The target was a protein from Companilactobacillus halodurans that contains a prolyl-tRNA synthetase associated domain. Its binding site was a short helix, part charged and part hydrophobic, together with the loops on either side.

Target sequence: MNPAERVQEKLTELKIPFEMIEHPPVYTAKEADLYIDRPCVKTKSLFLTDNKKRDFYLVFMADEKKLDMKNFAQIVNQRHLKFASEDALWEKLKLKPGFVSVFGLLNNQSKDVQVYFEKDIVGNLPLTFHPNDNTKTIFIGCEGLFKFLTSLGFEYQLFQI

The binder was a nanobody, which began as: QVQLQESGGGLVQPGGSLRLSCAASGRISKLYVMSWFRQAPGKEREFVAVASNIGDRTFYADSVQGRFTVSRDDAKNTVYLQMNSLKPEDTAVYYCAIYMKVKNHRAKVYWGQGTQVTVSA

Predicted complex (target, then binder):
Amino acid sequence: MNPAERVQEKLTELKIPFEMIEHPPVYTAKEADLYIDRPCVKTKSLFLTDNKKRDFYLVFMADEKKLDMKNFAQIVNQRHLKFASEDALWEKLKLKPGFVSVFGLLNNQSKDVQVYFEKDIVGNLPLTFHPNDNTKTIFIGCEGLFKFLTSLGFEYQLFQI
Amino acid sequence: QVQLQESGGGLVQPGGSLRLSCAASGRISKLYVMSWFRQAPGKEREFVAVASNIGDRTFYADSVQGRFTVSRDDAKNTVYLQMNSLKPEDTAVYYCAIYMKVKNHRAKVYWGQGTQVTVSA
Repeated sequence: MNPAERVQEKLTELKIPFEMIEHPPVYTAKEADLYIDRPCVKTKSLFLTDNKKRDFYLVFMADEKKLDMKNFAQIVNQRHLKFASEDALWEKLKLKPGFVSVFGLLNNQSKDVQVYFEKDIVGNLPLTFHPNDNTKTIFIGCEGLFKFLTSLGFEYQLFQI
Repeated sequence: QVQLQESGGGLVQPGGSLRLSCAASGRISKLYVMSWFRQAPGKEREFVAVASNIGDRTFYADSVQGRFTVSRDDAKNTVYLQMNSLKPEDTAVYYCAIYMKVKNHRAKVYWGQGTQVTVSA
């Protein structure tokens, strides 16, 4: 089963425009940046949870910014947040470290991951994500990305840093 | 402009070995990555191996791990692919690619013409 093909098939089924490039494997945004050949928003992806590991958050924001964990905890009404474990990432999204992607939500059947986008990454330039395969990068507009999420049954929230 | 020339392909029996070379010429930035891809008849081009300067890392496709070794000679701007224990499934045109940043921090990829590798019983 090819993870990238599943993502491409789903986007095509939903009639969502996207572009994809192929490149050698990457594990960091710095490595991936070498291969980016067109304008896009440079983003990073964070997978967070609370101390009791009851709620899980997939957070997308501008790569150059740092997330204030205390401030974000207030936004989501938690006392404390931490990065989710590798096991939780695999359980919820079927992704390894370095592979965190919005497209991992295809694998979240229970729909128990809450999705957040920092407002500054939402605009007219495409966002980039691996299609659950770190040898490929998808360029997708925000309108299409939000359609992808709602079609899967996920709500999403915007937030300000 | 960058030009790439692959060499070393040919016909070999299963279990045999070949060594591919790819020499890059032209304007080459100090930060670049050279890699190998291959394309079998009727299939999409796929990643094979890379020797990356970022983090001094090599990566291999699962299908070639343990059988292929990638190496670089930076003085000659040349990358090599040592292919051992070759299988009929390795039959493909092998392409060299160089990725590098150019003006205005844009990425650019240049491809070679390819070299045919045929593994036949």

Residues are numbered sequentially along each chain, not by an antibody scheme. Nothing here was measured, and all structures and effects are predictions.

In the starting model, the nanobody's framework and CDR2 covered the target's Pro24 and Pro25. All three CDRs met the helix, which ran from Lys30 to Tyr35, and CDR3 continued along the next loop. Each mutant was made from and compared with the baseline, the best design up to that point.

The first mutant combined Asp56 to Gly in CDR2 with Ala107 to Leu in CDR3. Asp56 had no consistent partner, whereas Ala107 lay against the target's Tyr35, Ile36 and Asp37, sharing a backbone hydrogen bond with Ile36. The pair was predicted to weaken binding and was dropped. The mutant could not be placed reliably on the target. Leucine may have been too large, although glycine could also have loosened CDR2.

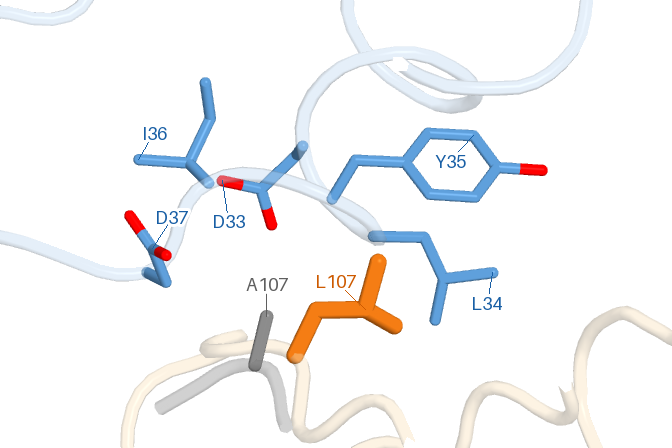
Ala107 to Leu, overlaid on the earlier pose near target Tyr35, Ile36 and Asp37, with the old side chain gray, the new one orange and target residues blue. Here and below, any dashes link polar atoms that lie close in one sampled model; some don't hold up in repeat predictions, and the text doesn't count them.

Tyr99 to Met replaced a CDR3 ring that rested on the target's Pro24 and Tyr35. The predicted effect was negative, so tyrosine stayed. No dependable binding arrangement emerged, perhaps because a flexible methionine lacks the flat face that suits proline and aromatic neighbours.

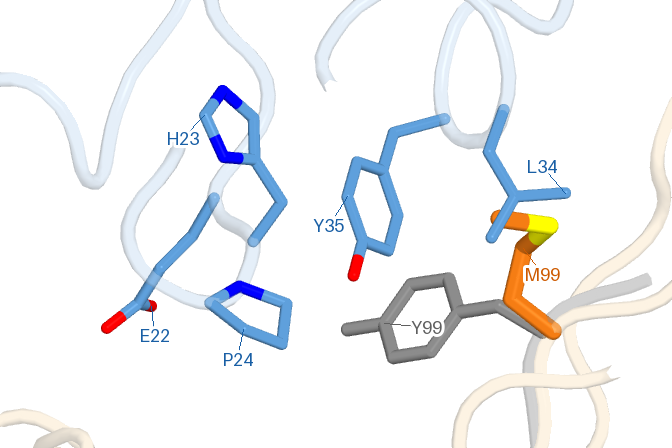
Tyr99 to Met, overlaid on the earlier pose near target Pro24 and Tyr35.

Ser52 to Tyr enlarged a CDR2 residue that had no lasting contact with the target. This mutation was expected to enhance affinity greatly, and the mutant became the baseline. The new ring lay against the target's Glu31, Leu34 and Tyr35, with hydrogen bonds to Tyr35 and the backbone of Pro25. The binder's Val33 also gained contact with target Tyr35, and its Arg106 with target Pro39. Tyrosine probably filled unused space between loop and helix while finding partners for its polar tip.

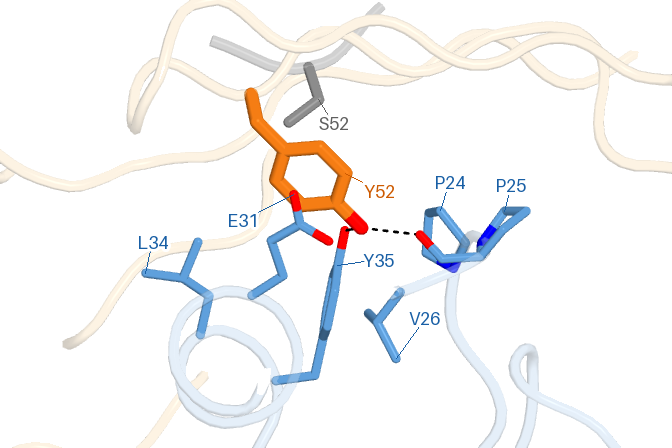
Ser52 to Tyr among target Pro25, Glu31, Leu34 and Tyr35.

On this baseline, Ala107 to Tyr altered a residue that touched target Tyr35 and Asp37 and still bonded to the Ile36 backbone. By the model, the mutant was far less likely to bind, and it was discarded. Its position on the target was uncertain. Where two backbones run so close, there was probably no room for a ring.

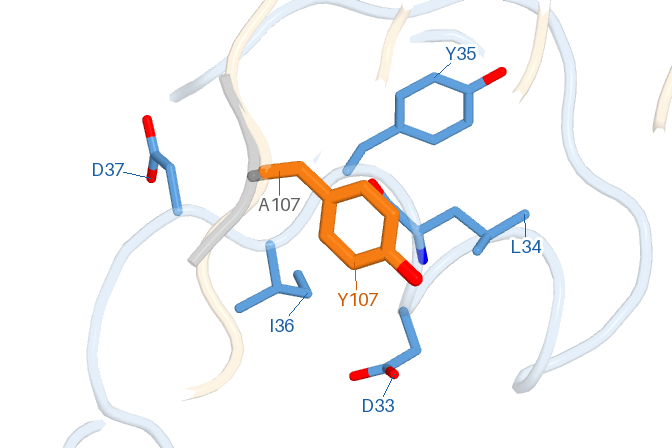
Ala107 to Tyr, overlaid on the earlier pose beside target Tyr35, Ile36 and Asp37.

Leu31 to Asn in CDR1 came together with Ala107 to Pro. Leu31 only grazed the target's Leu34, while Ala107 held the backbone bond to Ile36. The predicted effect was strongly negative, and neither was kept. Asn31 found no stable partner. Pro107 touched target Ile36 and Asp37 without the hydrogen bond, and CDR3 lost packing against Asp33 and Pro39. Proline lacks an amide hydrogen and restricts the backbone, so it may have distorted the loop, but its effect was not isolated.

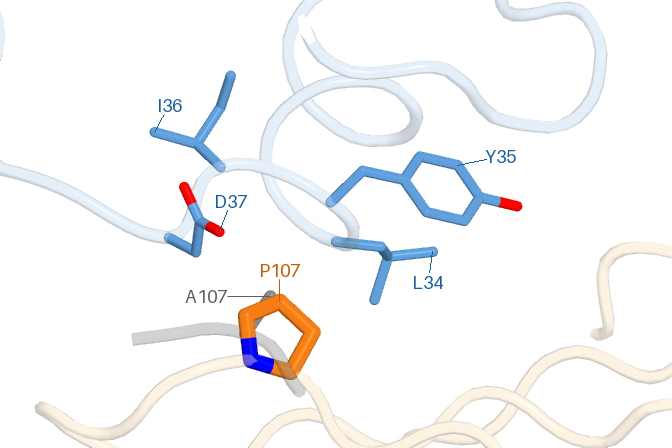
Ala107 to Pro beside target Tyr35, Ile36 and Asp37.

Tyr52 to Trp exchanged the ring that linked the target's Pro25 to its helix. It was predicted to impair binding severely, and the baseline stood. Tryptophan contacted only target Leu34, and the hydrogen bonds disappeared. The larger ring system probably could not settle into the same space.

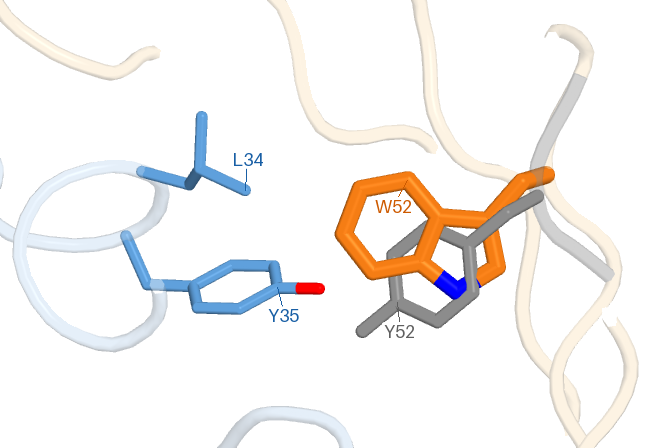
Tyr52 to Trp near target Leu34 and Tyr35, with the old binder overlaid on the new pose.

Another mutant paired Ser35 to Leu in CDR1 with Ala107 to Asn. Ser35 had only brushed target Pro24, and Ala107 sat along Tyr35 to Asp37. Predicted binding was essentially unchanged, so the pair was not adopted. Leu35 pressed against target Pro24, but the binder's Phe37, Val50 and Tyr99 lost their contacts with it. Asn107 traded the bond to target Ile36 for hydrogen bonds to the backbone of Leu34 and Tyr35. Gains and losses may have cancelled.

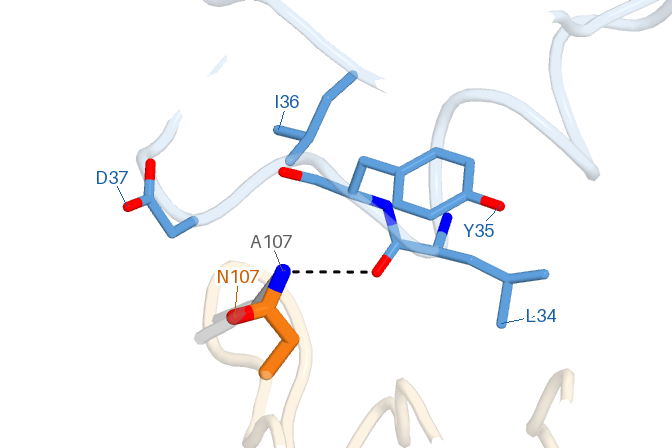
Ala107 to Asn beside target Leu34, Tyr35 and Ile36.

Tyr52 to Phe and Tyr99 to Arg were then made together. Tyr52 had hydrogen-bonded to target Pro25 and Tyr35, and Tyr99 had covered Pro24 and Tyr35. The combination was expected to reduce affinity sharply and was rejected. Phe52 touched target Val26 and Glu31 without hydrogen bonds, while Arg99 lay on Leu34 and Tyr35 and no longer on Pro24. Loss of the hydroxyl at 52, the ring at 99, or both could have been responsible.

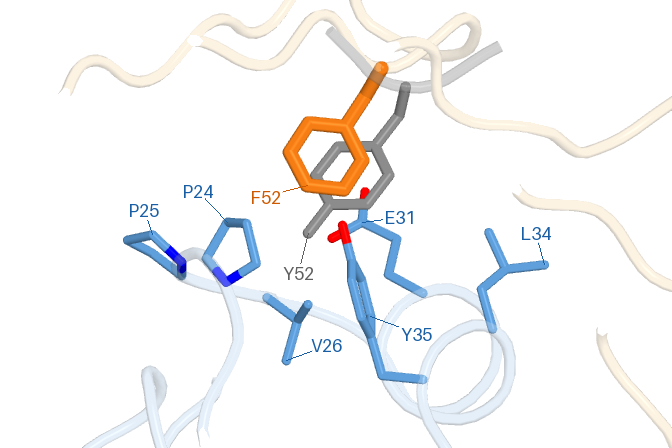
Tyr52 to Phe among target Pro25, Val26, Glu31 and Tyr35.

Tyr52 to Arg put a long, positive side chain in place of the ring that lay against target Glu31, Leu34 and Tyr35. The model made this mutant less likely to bind, and tyrosine was retained. Arginine only skimmed Glu31 and Tyr35 and formed no salt bridge, so it apparently offered little in return for the lost packing and hydrogen bonds.

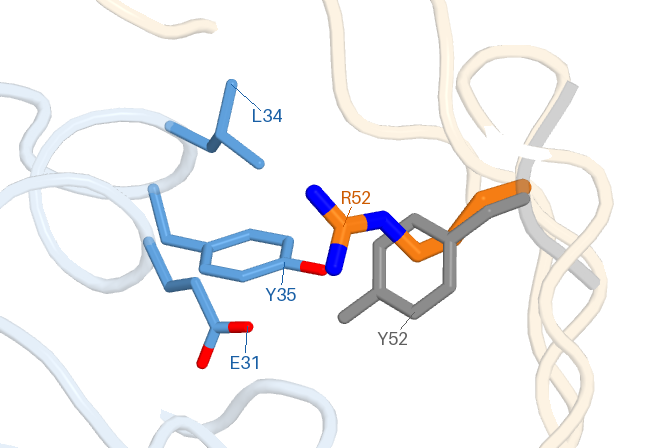
Tyr52 to Arg near target Glu31, Leu34 and Tyr35, with the old binder overlaid on the new pose.

Ala107 to Val added modest bulk to the residue lying along target Tyr35, Ile36 and Asp37. The predicted effect was neutral, and alanine stayed. Valine still touched Tyr35 and Asp37 but lacked the backbone bond to Ile36. That bond therefore seemed dispensable, and size and backbone shape probably mattered more here.

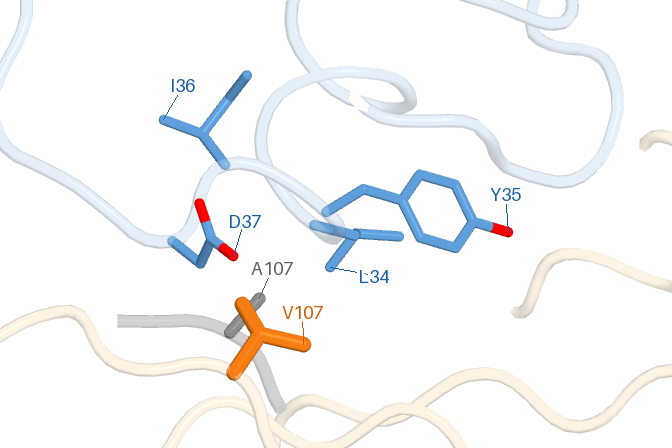
Ala107 to Val beside target Tyr35, Ile36 and Asp37.

Val33 to Ala shortened a CDR1 side chain nestled against the target's Leu34 and Tyr35. This was predicted to weaken binding greatly and was not carried forward. The model found no convincing placement for the mutant, suggesting that valine's methyl groups were important for covering the hydrophobic part of the helix.

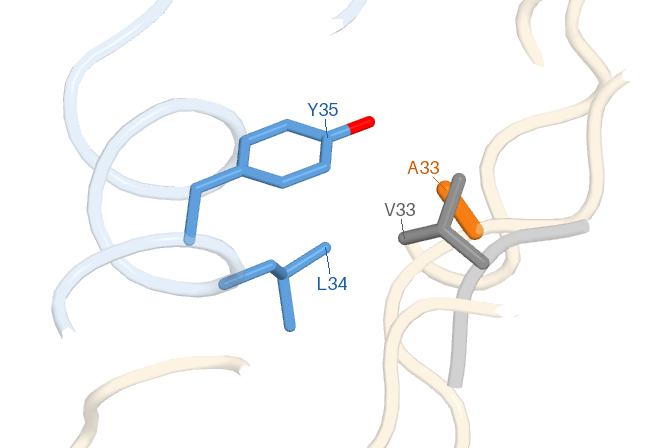
Val33 to Ala, overlaid on the earlier pose near target Leu34 and Tyr35.

Tyr99 to Met was tried again, now with Tyr52 present, removing the same ring from target Pro24 and Tyr35. Its predicted effect was strongly negative, leaving the baseline as it was. Once more no reliable complex was obtained. Although both binder tyrosines touched target Tyr35, Tyr52 apparently could not stand in for Tyr99.

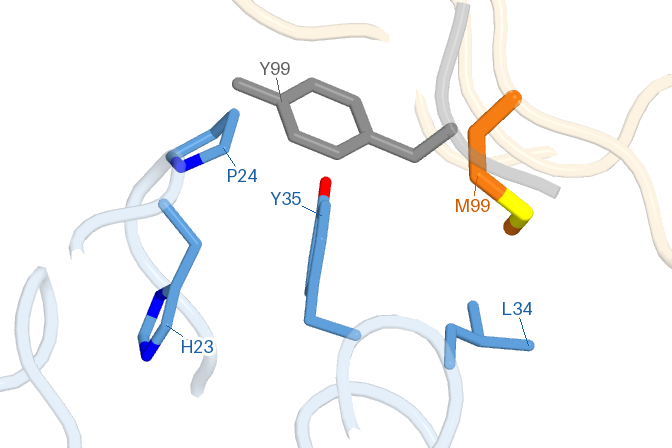
Tyr99 to Met near target His23, Pro24, Leu34 and Tyr35.

Tyr52 to Glu substituted an acidic side chain for the ring bonded to target Pro25 and Tyr35. Expected affinity stayed about the same, and the baseline kept tyrosine. Glutamate made only glancing contact with Tyr35, while the binder's Phe37 moved from target Pro24 to Glu22 and His23. A similar shift had accompanied arginine, so the contacts did not explain this tolerance. Tyrosine's particular interactions were evidently not the only workable arrangement.

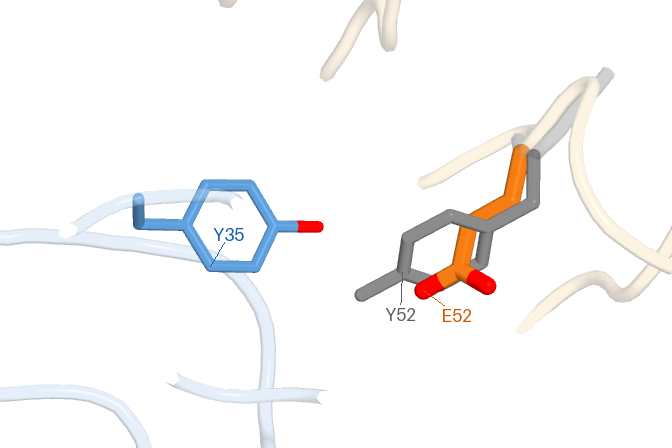
Tyr52 to Glu near target Tyr35, with the old binder overlaid on the new pose.

Ser35 to Gln was combined with Arg57 to His in CDR2. Ser35 scarcely reached target Pro24, whereas Arg57 formed a salt bridge with Glu31. Together they were predicted to impair binding, and both were dropped. Gln35 touched target Pro24 and hydrogen-bonded to Tyr35, and His57 lay against Tyr27 and Glu31, hydrogen-bonding to the latter. The cost may have come from losing the salt bridge, or from the binder's Phe37, Val50 and Tyr99 again leaving target Pro24.

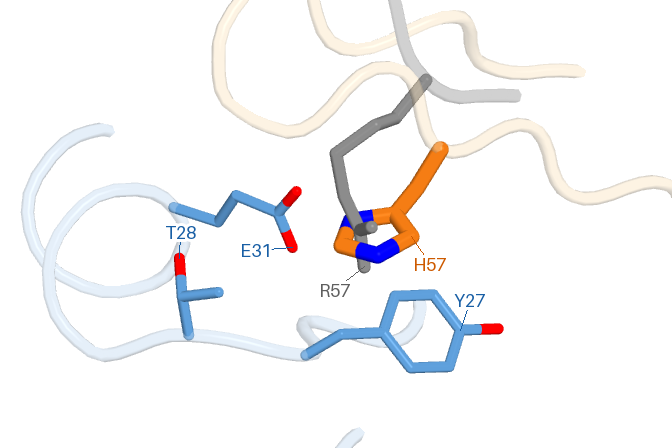
Arg57 to His beside target Tyr27, Thr28 and Glu31.

Val33 to Ala with Tyr52 to Leu changed two residues that both leaned on target Leu34 and Tyr35. The predicted effect was probably negative, and the mutant was set aside. The nanobody shifted, both new side chains made only marginal contact, and the salt bridge from its Arg57 to target Glu31 was lost. Smaller side chains may have left the helix poorly supported, though it was unclear why the result was less decisive than for Val33 to Ala alone.

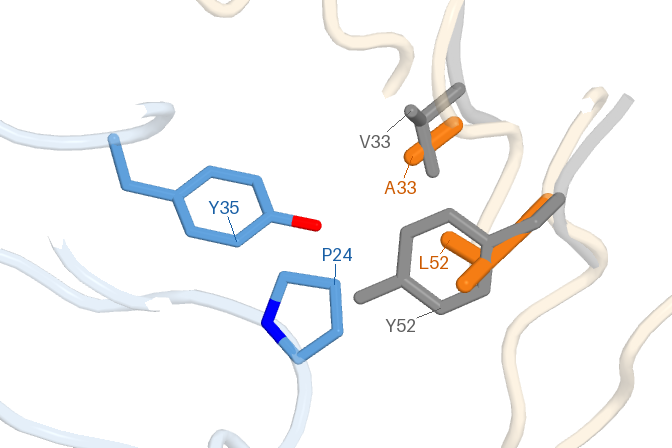
Tyr52 to Leu and Val33 to Ala near target Pro24 and Tyr35, with the old binder overlaid on the new pose.

Gly55 to Thr in CDR2 was paired with Arg106 to Tyr in CDR3. Gly55 had no regular contact, and Arg106 lay against the target's Asp37 and Pro39. The pair was predicted to strengthen binding greatly, and both entered the baseline. Thr55 touched and hydrogen-bonded to target Glu31, while the neighbouring Ile54 gained contacts with Lys30 and Glu31 on the helix. Tyr106 spread across target Asp37, Arg38 and Pro39. A hydroxyl suits an acidic partner and a ring can lie flat along a loop, so either mutation or both may have helped.

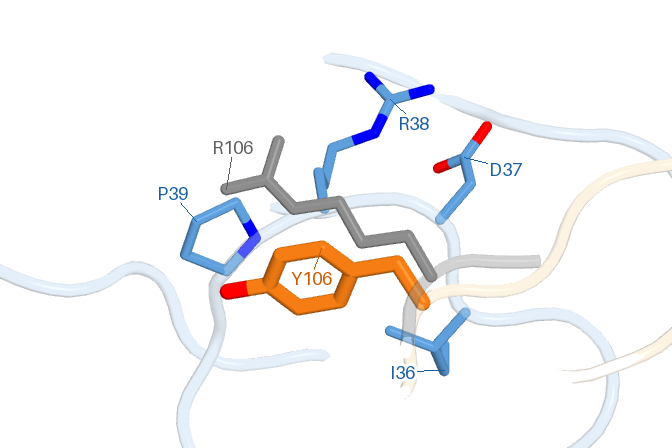
Arg106 to Tyr beside target Asp37, Arg38 and Pro39.

Tyr106 to Leu then replaced the ring spanning target Asp37 to Pro39. By the model, this mutant was about as likely to bind as the baseline, which was retained. Leucine kept contact with Asp37 and Arg38 but not Pro39. An aromatic ring thus seemed unnecessary, although this did not establish whether the earlier gain came from adding Thr55 or replacing Arg106.

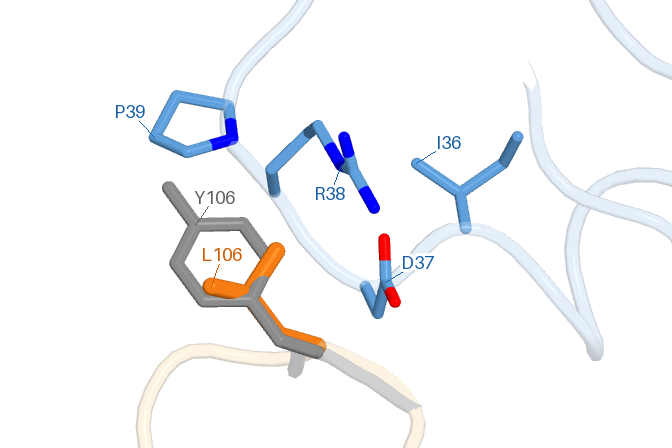
Tyr106 to Leu beside target Asp37, Arg38 and Pro39.

The best design overall carried Ser52 to Tyr, Gly55 to Thr and Arg106 to Tyr. By the model it was far more likely to bind than the starting nanobody, and its interface was predicted with confidence.

Final sequence: QVQLQESGGGLVQPGGSLRLSCAASGRISKLYVMSWFRQAPGKEREFVAVAYNITDRTFYADSVQGRFTVSRDDAKNTVYLQMNSLKPEDTAVYYCAIYMKVKNHYAKVYWGQGTQVTVSA

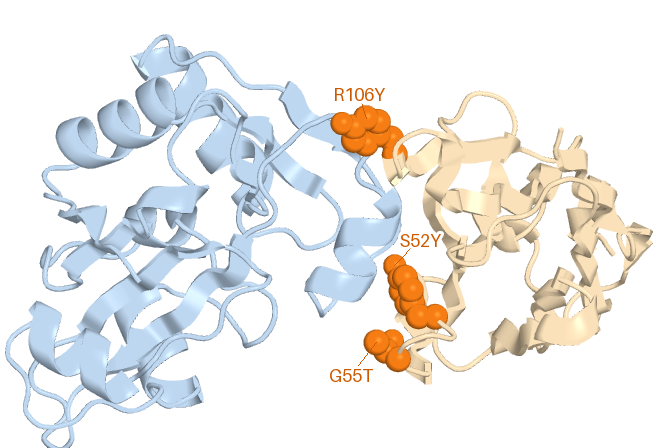
The whole final complex, with the target pale blue, the binder pale orange and the side chains that differ from the start shown as orange spheres.

Taken together, the predictions favored close hydrophobic cover of the target's Pro24, Pro25, Leu34 and Tyr35. On the binder, this meant a branched valine at 33 and an aromatic ring at 99, alongside Phe37, Phe47 and Val50, which were never varied. Tyrosine at 52, bridging loop and helix, gave the only gain traced to a single mutation, though glutamate did about as well there. Around this core, the favored design met the target's acidic residues with polar partners, Thr55 and Arg57 for Glu31 and Lys101 for Asp33, none of them tested alone. In CDR3, position 106 accepted tyrosine or leucine, and 107 suited a compact residue such as alanine or valine.

The predictions argued against trimming the binder's Val33, replacing its Tyr99 with methionine, putting tryptophan or arginine at 52, or placing a large ring at 107. Leucine or proline at 107 and loss of the Arg57 salt bridge were also suspect, though each was seen only alongside another mutation.